The target is a MurR/RpiR family transcriptional regulator from Shinella, possibly a single domain of it.

Target sequence: MEQPRDLAALKSAIASRLIALSDHHHRIARVAFERPEVIAFGTASSVAALFAVSPSTVIRLTKALGFVRFRDFRTLFREHLRRAAAGRRAIL

Starting nanobody, numbered sequentially rather than by an antibody scheme: QVQLVESGGGLVQAGDSLRLSCAASGRATRLPFAGWFRQAPGKERERVASINLRNGKIDYADSVKGRFTISRDNAKRTLYLQMNTLKPEDTAVYYCAALTMNFRLYWGQGTQVTVSS

Co-folded model of the target and the binder:
């Protein structure tokens, strides 16, 4: 049975250092998990401006996390927020 | 859907080498991230080495840098950890882990490595 993609395994992989991130990438990822709307409603350029990095840095993070394009990365966060807005809560 | 099975552990003396293997089986898609972790008695599990299988970037814990080498054989879907110049503080259960393209995190059951002085 296939479950929807969610943030939990990605967060765990980053926290355990299975995915090693640069300082810039780690700061972006931390904010993304705390404030998913930053990614969900952003662009590579708007995220880059927020963290004072180049848009190519954001694109490299996106690819390093396994996404082809920023919009695919953004879609994961949009799905997360849509699920939360529907009133559903993750309980274990 | 994916199983990871470690092998190659055992009892060795300080200074010896061991090579651990982690075979992936099941309906595995591409595994973009994989790595080796270890847990000594009474301690937290720690990352030993990790690899981004798309770009080849490797990262090692400081305590093993220069002594341990992670590698892979994509045809066999196997991840390796070559452990040289083993020390008693390397004694631990070693686990492999992998993240799938669908963001599922899998762990093996572990293989014991014991290094006597």

All structures and outcomes here are computed predictions, and no affinity has been measured.

## Candidate 1: p.Asn102Asp

Would the p.Asn102Asp variant hurt the binder's grip on the target?

Prediction: No, binding should hold steady. In the binder's CDR3, Asn102 only grazes target Glu2 and Arg5. Aspartate rests against Arg5 but also brings its negative charge near Glu2, so attraction and repulsion may cancel. Binder Arg54 loses its packing against target Gly66. The starting design remains the baseline.

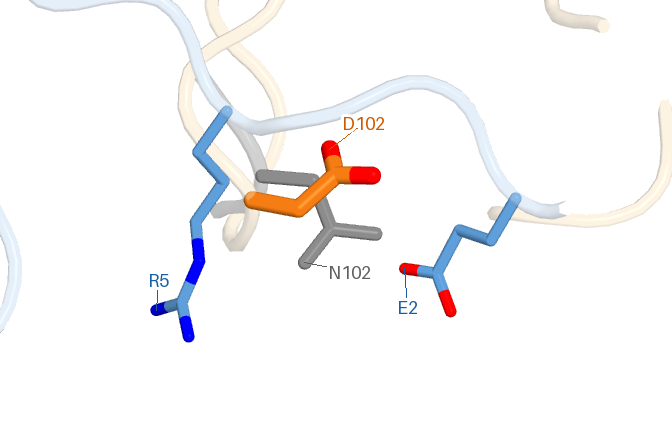
Close-up of p.Asn102Asp with target Glu2 and Arg5, showing the old side chain in gray, the new one in orange and target residues in blue. The close-ups each come from a single predicted structure, whose polar contacts are dashed; the discussion ignores those that don't recur across predictions.

## Candidate 2: p.Phe33Leu

Does the binder bind the target better with p.Phe33Leu?

Prediction: No, far worse. Phe33 in CDR1 lies against a hydrophobic patch formed by target Leu18, Ile19 and Leu65. With leucine, the model finds no reliable arrangement of the complex. Leucine is also hydrophobic, but it probably cannot cover the patch as a broad, flat ring does. Phe33 stays.

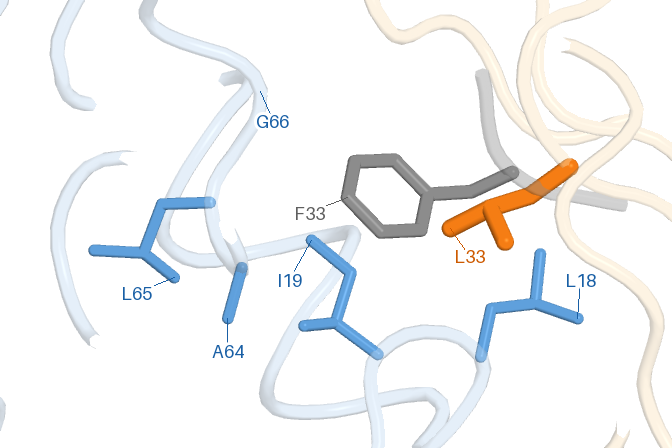
Close-up of p.Phe33Leu with target Leu18, Ile19, Ala64, Leu65 and Gly66.

## Candidate 3: p.Leu99Ile

Briefly: p.Leu99Ile and binding?

Prediction: Little effect. Leu99 in CDR3 sits against Ala9 and Ala13 on a target helix. Isoleucine keeps Ala9 and trades Ala13 for Leu18. Elsewhere, binder Asn102 settles against target Arg5, while binder Arg54 slips off target Gly66. A hydrophobic side chain of the same size seems to serve equally well, and the baseline is unchanged.

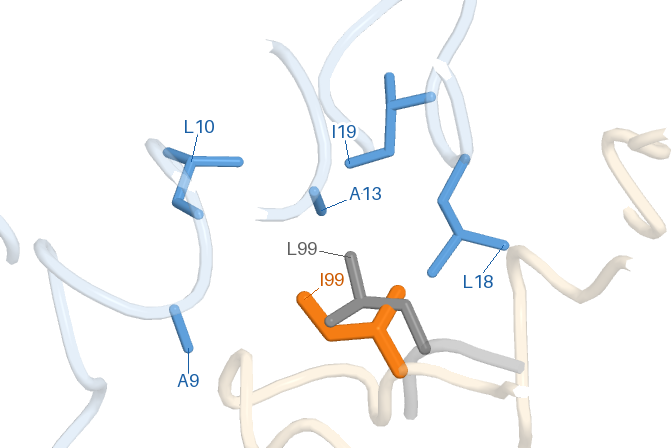
Close-up of p.Leu99Ile with target Ala9, Leu10, Ala13, Leu18 and Ile19.

## Candidate 4: p.Met101Gln

What happens to binding of the target when the binder carries p.Met101Gln?

Prediction: Binding probably improves. Met101 in CDR3 only brushes target Arg5 and Gly66, and glutamine brushes just Arg5. The gains appear nearby: binder Leu99 now meets target Leu18 and Ile19, and binder Asn102 hydrogen-bonds to the backbone of target Gln3, although binder Phe37 loses target Ser16. A polar residue may suit this lightly engaged position and let the loop settle differently. This candidate becomes the baseline.

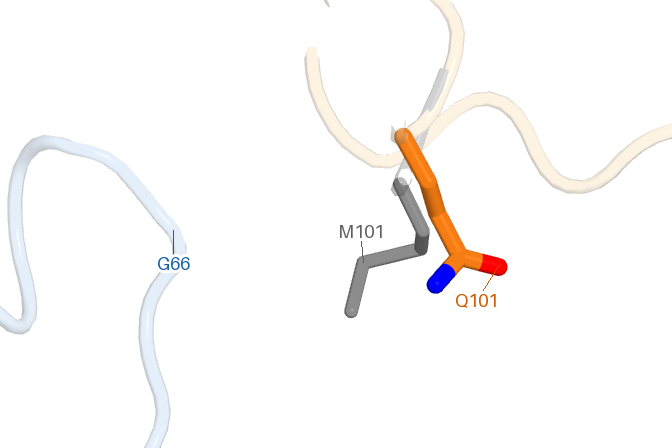
Close-up of p.Met101Gln with target Gly66.

## Candidate 5: p.Phe33Leu

Would p.Phe33Leu hurt the binder's grip now that Gln101 is in place?

Prediction: Yes, it would weaken binding greatly. In this baseline, the CDR1 ring contacts target Ala64 and Gly66 as well as Leu18, Ile19 and Leu65. Leucine again leaves the complex without a credible placement. The change in CDR3 apparently does nothing to relieve the dependence on Phe33, which is retained.

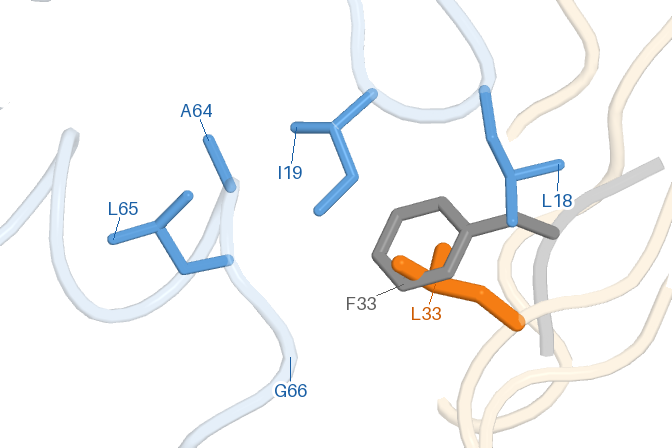
Close-up of p.Phe33Leu with target Leu18, Ile19, Ala64, Leu65 and Gly66.

## Candidate 6: p.Leu99Pro

Does the binder bind the target better with p.Leu99Pro?

Prediction: No, much worse. Leu99 now reaches from CDR3 to target Ala13, Leu18 and Ile19, and the proline variant cannot be positioned with any confidence. Proline has a shorter reach, restricts the backbone and lacks an amide hydrogen, so it may both remove packing and distort the loop. The baseline keeps leucine.

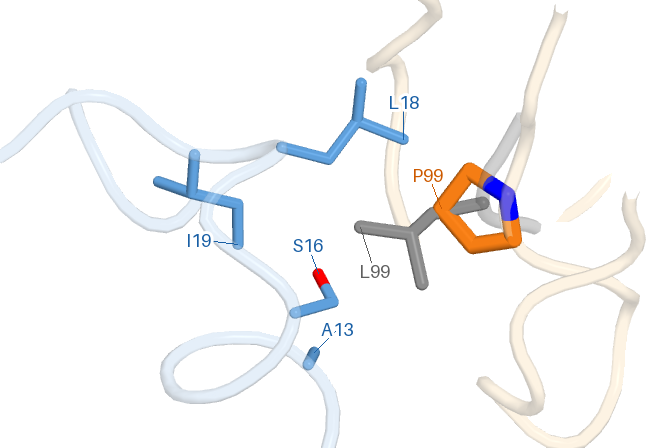
Close-up of p.Leu99Pro, laid onto the earlier design's pose, with target Ala13, Ser16, Leu18 and Ile19.

## Candidate 7: p.Ser50Gln

Briefly: p.Ser50Gln and binding?

Prediction: No real effect. Ser50 in CDR2 rests against target Leu18. The longer glutamine instead hydrogen-bonds to the backbone of target Arg17 and Ala20 and leans on Ala20, which binder Asp59 stops contacting. The new bonds may merely compensate for the packing given up. The substitution is not carried forward.

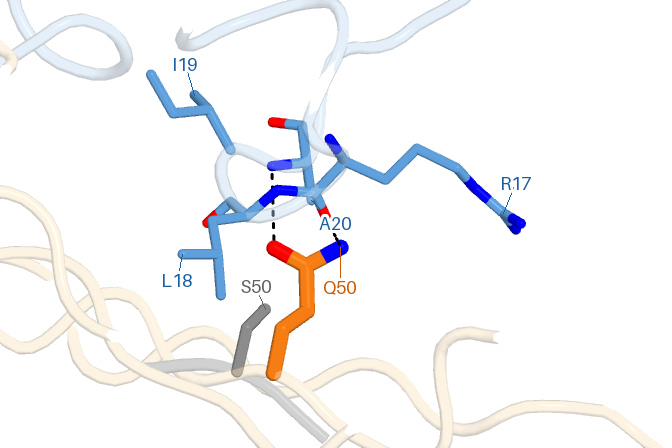
Close-up of p.Ser50Gln with target Arg17, Leu18, Ile19 and Ala20.

## Candidate 8: p.Pro32Asn

What happens to binding when the binder carries p.Pro32Asn?

Prediction: It probably improves. Pro32 in CDR1 has no consistent contact with the target, and asparagine only skims target Gly66. Binder Phe37 regains target Ser16, but binder Leu99 loses target Leu18. The hydrogen bonds from binder Arg54 and Asn102 to the target backbone, at Gly66 and Gln3 respectively, also disappear.

These contacts do not explain the gain. One possibility is that removing proline frees the backbone beside Phe33. The baseline now carries Asn32 and Gln101.

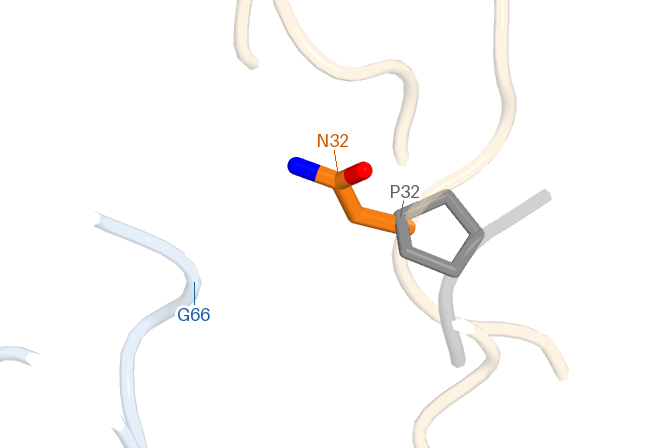
Close-up of p.Pro32Asn with target Gly66.

## Candidate 9: p.Asn102Arg

Would the p.Asn102Arg variant loosen the binder's hold on the target?

Prediction: No, binding should stay about the same. Asn102 makes glancing contact with target Pro4, Arg5 and Asp6, and arginine adds an equally faint touch on Gln3. Since neither aspartate nor arginine shifts the outcome, this CDR3 position seems too loosely engaged for its charge to matter much. Asn102 stays.

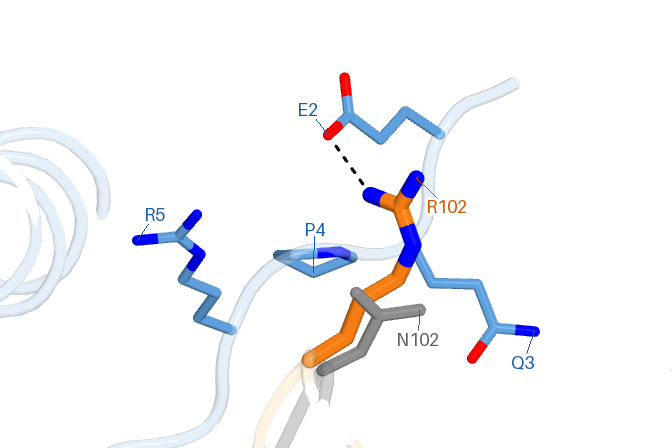
Close-up of p.Asn102Arg with target Glu2, Gln3, Pro4 and Arg5.

## Candidate 10: p.Phe103Leu

Does the binder bind the target better with p.Phe103Leu?

Prediction: Yes, better. Phe103 in CDR3 lies against target Arg5, Leu10 and Phe67, whereas leucine nestles against Leu76 on a target helix. The list of partners shrinks, so the gain may come from fit: a smaller, more flexible hydrophobic side chain could sit more comfortably here than a rigid ring. Leu103 joins Asn32 and Gln101 in the baseline.

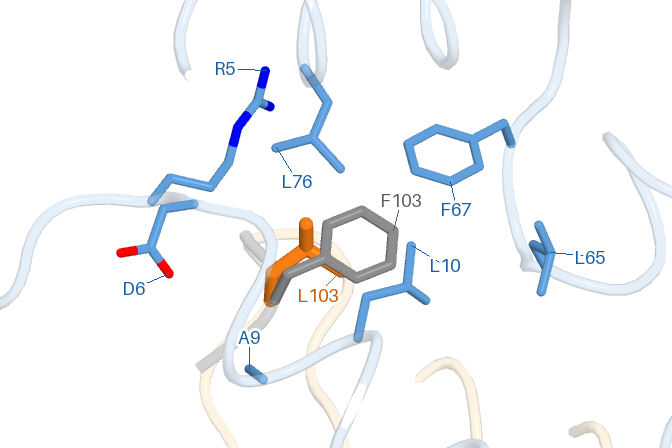
Close-up of p.Phe103Leu with target Arg5, Asp6, Ala9, Leu10, Leu65, Phe67 and Leu76.

## Candidate 11: p.Arg104Lys

Briefly: p.Arg104Lys and binding?

Prediction: Essentially no change. Arg104 in CDR3 lies alongside target Gln3. Lysine preserves that contact and the positive charge, and adds a hydrogen bond to the backbone of target Pro4. A bond to this loop near the chain's end may be worth little when water can supply the same interaction. The baseline keeps arginine.

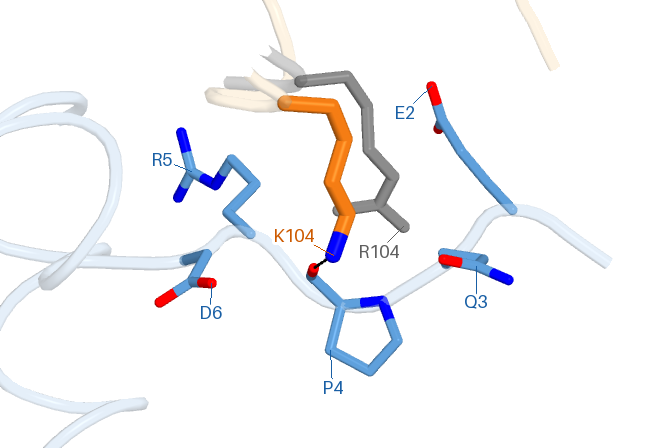
Close-up of p.Arg104Lys with target Glu2, Gln3, Pro4, Arg5 and Asp6.

## Candidate 12: p.Ala98Tyr

What happens to binding of the target when the binder carries p.Ala98Tyr?

Prediction: Binding probably stays level. Ala98, near the start of CDR3, has only marginal contact with target Leu18, and the same is true of tyrosine. The much larger side chain presumably points away from the interface, where it neither helps nor obstructs. The baseline is unchanged.

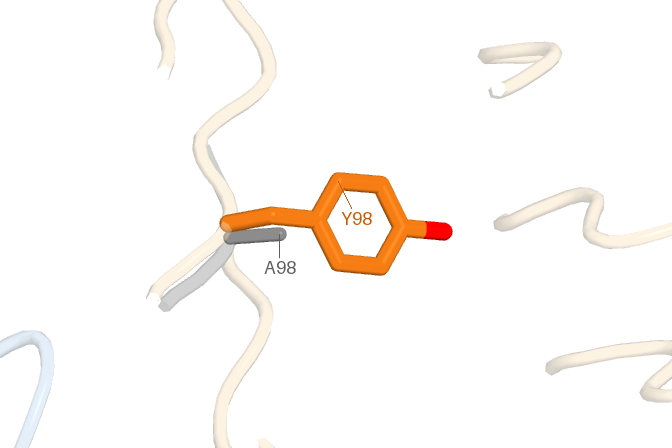
Close-up of p.Ala98Tyr, with no target residue near enough to be drawn.

## Candidate 13: p.Ser50Glu

Would the p.Ser50Glu variant hurt the binder's grip on the target?

Prediction: Yes, severely. Ser50 in CDR2 contacts target Leu18, and with glutamate no dependable binding arrangement emerges. The similarly sized glutamine is tolerated in an earlier baseline, which points to chemistry more than bulk. A carboxylate would be costly to bury beside Leu18 and cannot donate hydrogen bonds to the target backbone as an amide can. Ser50 is retained.

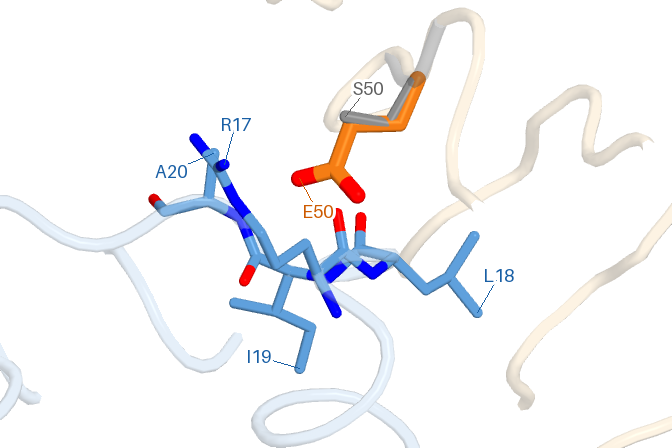
Close-up of p.Ser50Glu, laid onto the earlier design's pose, with target Arg17, Leu18, Ile19 and Ala20.

## Candidate 14: p.Leu99Val

Does the binder bind the target better with p.Leu99Val?

Prediction: No, worse. In this baseline, Leu99 contacts target Ala9, while valine contacts Leu18 instead. Binder Leu103 gains target Phe67, but binder Phe33 loses Leu18. Isoleucine shares valine's branching near the backbone and is tolerated earlier, so valine's shorter reach is the likelier problem. Leu99 stays.

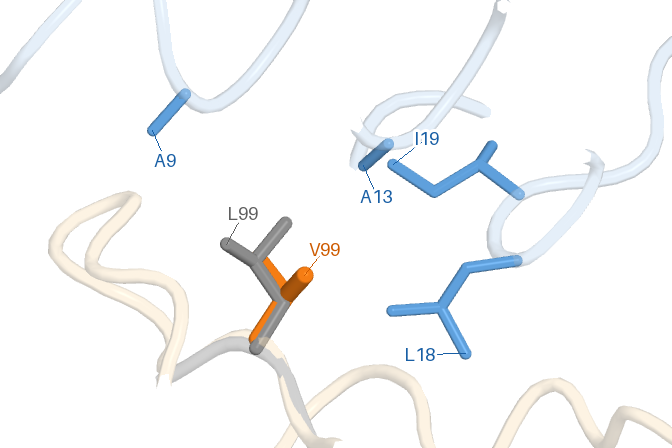
Close-up of p.Leu99Val with target Ala9, Ala13, Leu18 and Ile19.

## Candidate 15: p.Ala97Trp

Briefly: p.Ala97Trp and binding?

Prediction: It impairs binding greatly. Ala97, at the base of CDR3, just grazes target Leu18, and the tryptophan variant yields no trustworthy complex. Unlike neighbouring position 98, this site seems to lack room for a large ring, which could crowd Leu18 or the binder's own side chains. The baseline keeps alanine.

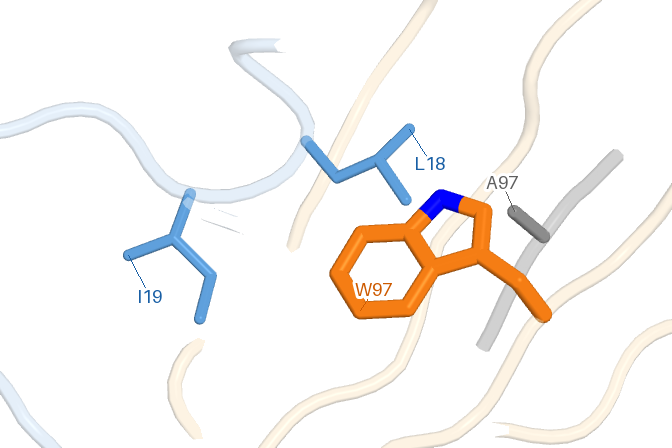
Close-up of p.Ala97Trp with target Leu18 and Ile19.

## Candidate 16: p.Phe33Asp

What happens to binding when the binder carries p.Phe33Asp?

Prediction: It probably deteriorates sharply. Phe33 spans target Leu18, Ile19, Leu65 and Gly66, and with aspartate the model cannot settle on a binding position. The substitution removes the ring and offers a charge to a nonpolar surface. Taken with the leucine results, this suggests that the patch needs both hydrophobicity and breadth. Phe33 stays.

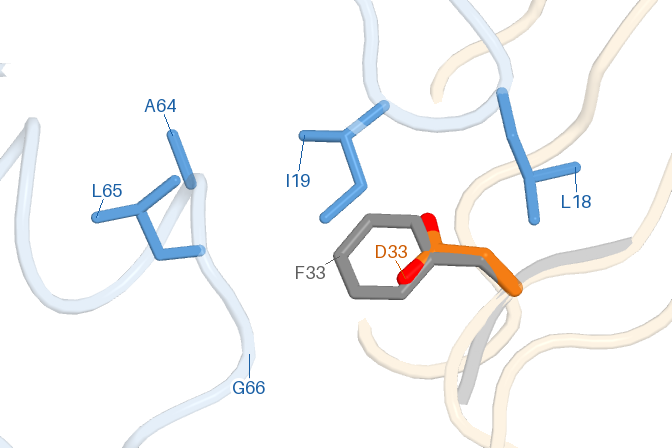
Close-up of p.Phe33Asp, laid onto the earlier design's pose, with target Leu18, Ile19, Ala64, Leu65 and Gly66.

## Candidate 17: p.Leu99Pro

Would p.Leu99Pro hurt the binder's grip with Asn32 and Leu103 in place?

Prediction: Yes, it would weaken binding drastically. Leu99 here rests only on target Ala9, yet proline again leaves the complex without a convincing pose. The loss is larger than with the similarly small valine, which suggests that proline disturbs the CDR3 backbone as well as shortening the side chain. The baseline is unchanged.

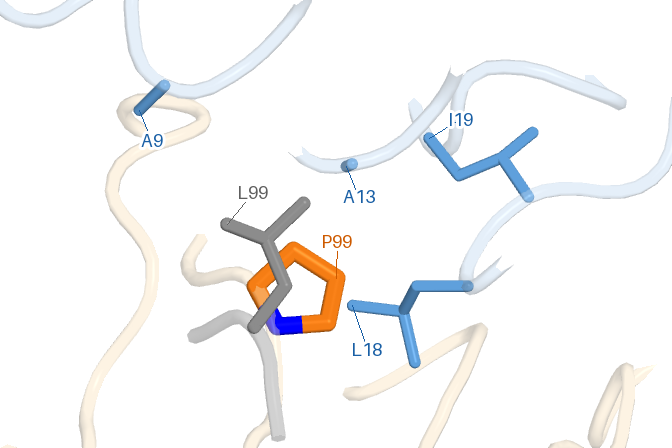
Close-up of p.Leu99Pro with target Ala9, Ala13, Leu18 and Ile19.

## Candidate 18: p.Asp59Ser

Does the binder bind the target better with p.Asp59Ser?

Prediction: No, about the same. Asp59 in CDR2 sits against target Ala20, which the smaller serine only brushes. Framework residue Arg47 of the binder also loses its hydrogen bond to the backbone of target Arg17. Neither interaction appears essential, and the substitution is not adopted.

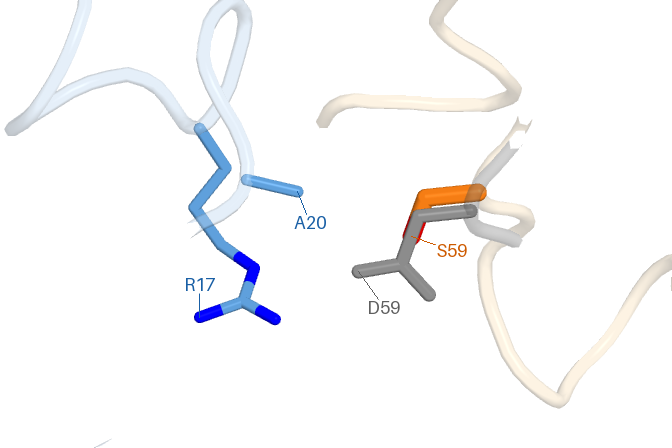
Close-up of p.Asp59Ser with target Arg17 and Ala20.

## The resulting design

The best design overall is candidate 10, which combines p.Pro32Asn, p.Met101Gln and p.Phe103Leu. It is predicted to bind far better than the starting nanobody, and its interface is modelled with confidence.

Final sequence: QVQLVESGGGLVQAGDSLRLSCAASGRATRLNFAGWFRQAPGKERERVASINLRNGKIDYADSVKGRFTISRDNAKRTLYLQMNTLKPEDTAVYYCAALTQNLRLYWGQGTQVTVSS

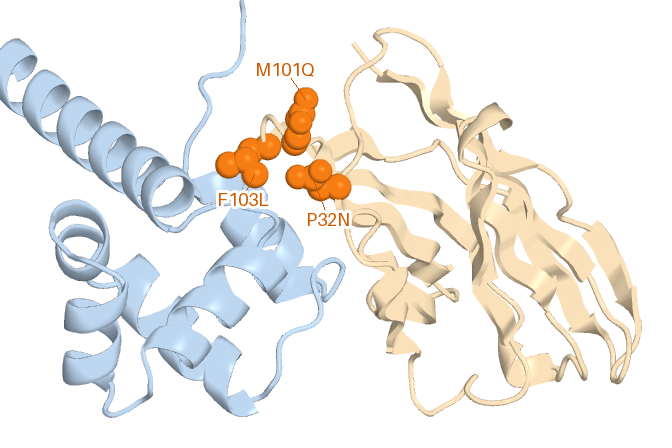
The whole final complex, with the target in pale blue, the binder in pale orange and the side chains that differ from the start as orange spheres.

## What does this target want from a binder?

The predictions favor hydrophobic coverage of the surface around target Leu18, Ile19 and Leu65. Binder Phe33 provides it, and neither leucine nor aspartate can stand in. Binder Phe37 and Ser50 also contact Leu18, and position 50 accepts a neutral polar residue, serine or glutamine. Binder Phe37, Arg47 and Arg54 meet target Ser16, Arg17 and Gly66 respectively, but their importance is untested.

In CDR3, the predictions favor leucine or isoleucine at position 99, facing target Ala9, and leucine over phenylalanine at 103, facing target Leu76. They also prefer asparagine to proline at binder position 32 and glutamine to methionine at 101, probably for indirect reasons. Binder positions 59, 98, 102 and 104 tolerate the substitutions tried, and added hydrogen bonds at 50 or 104 bring no predicted gain.

The changes to avoid in the binder, by these predictions, are losing the ring at 33, placing a negative charge at 50, putting tryptophan at 97, and using valine or especially proline at 99.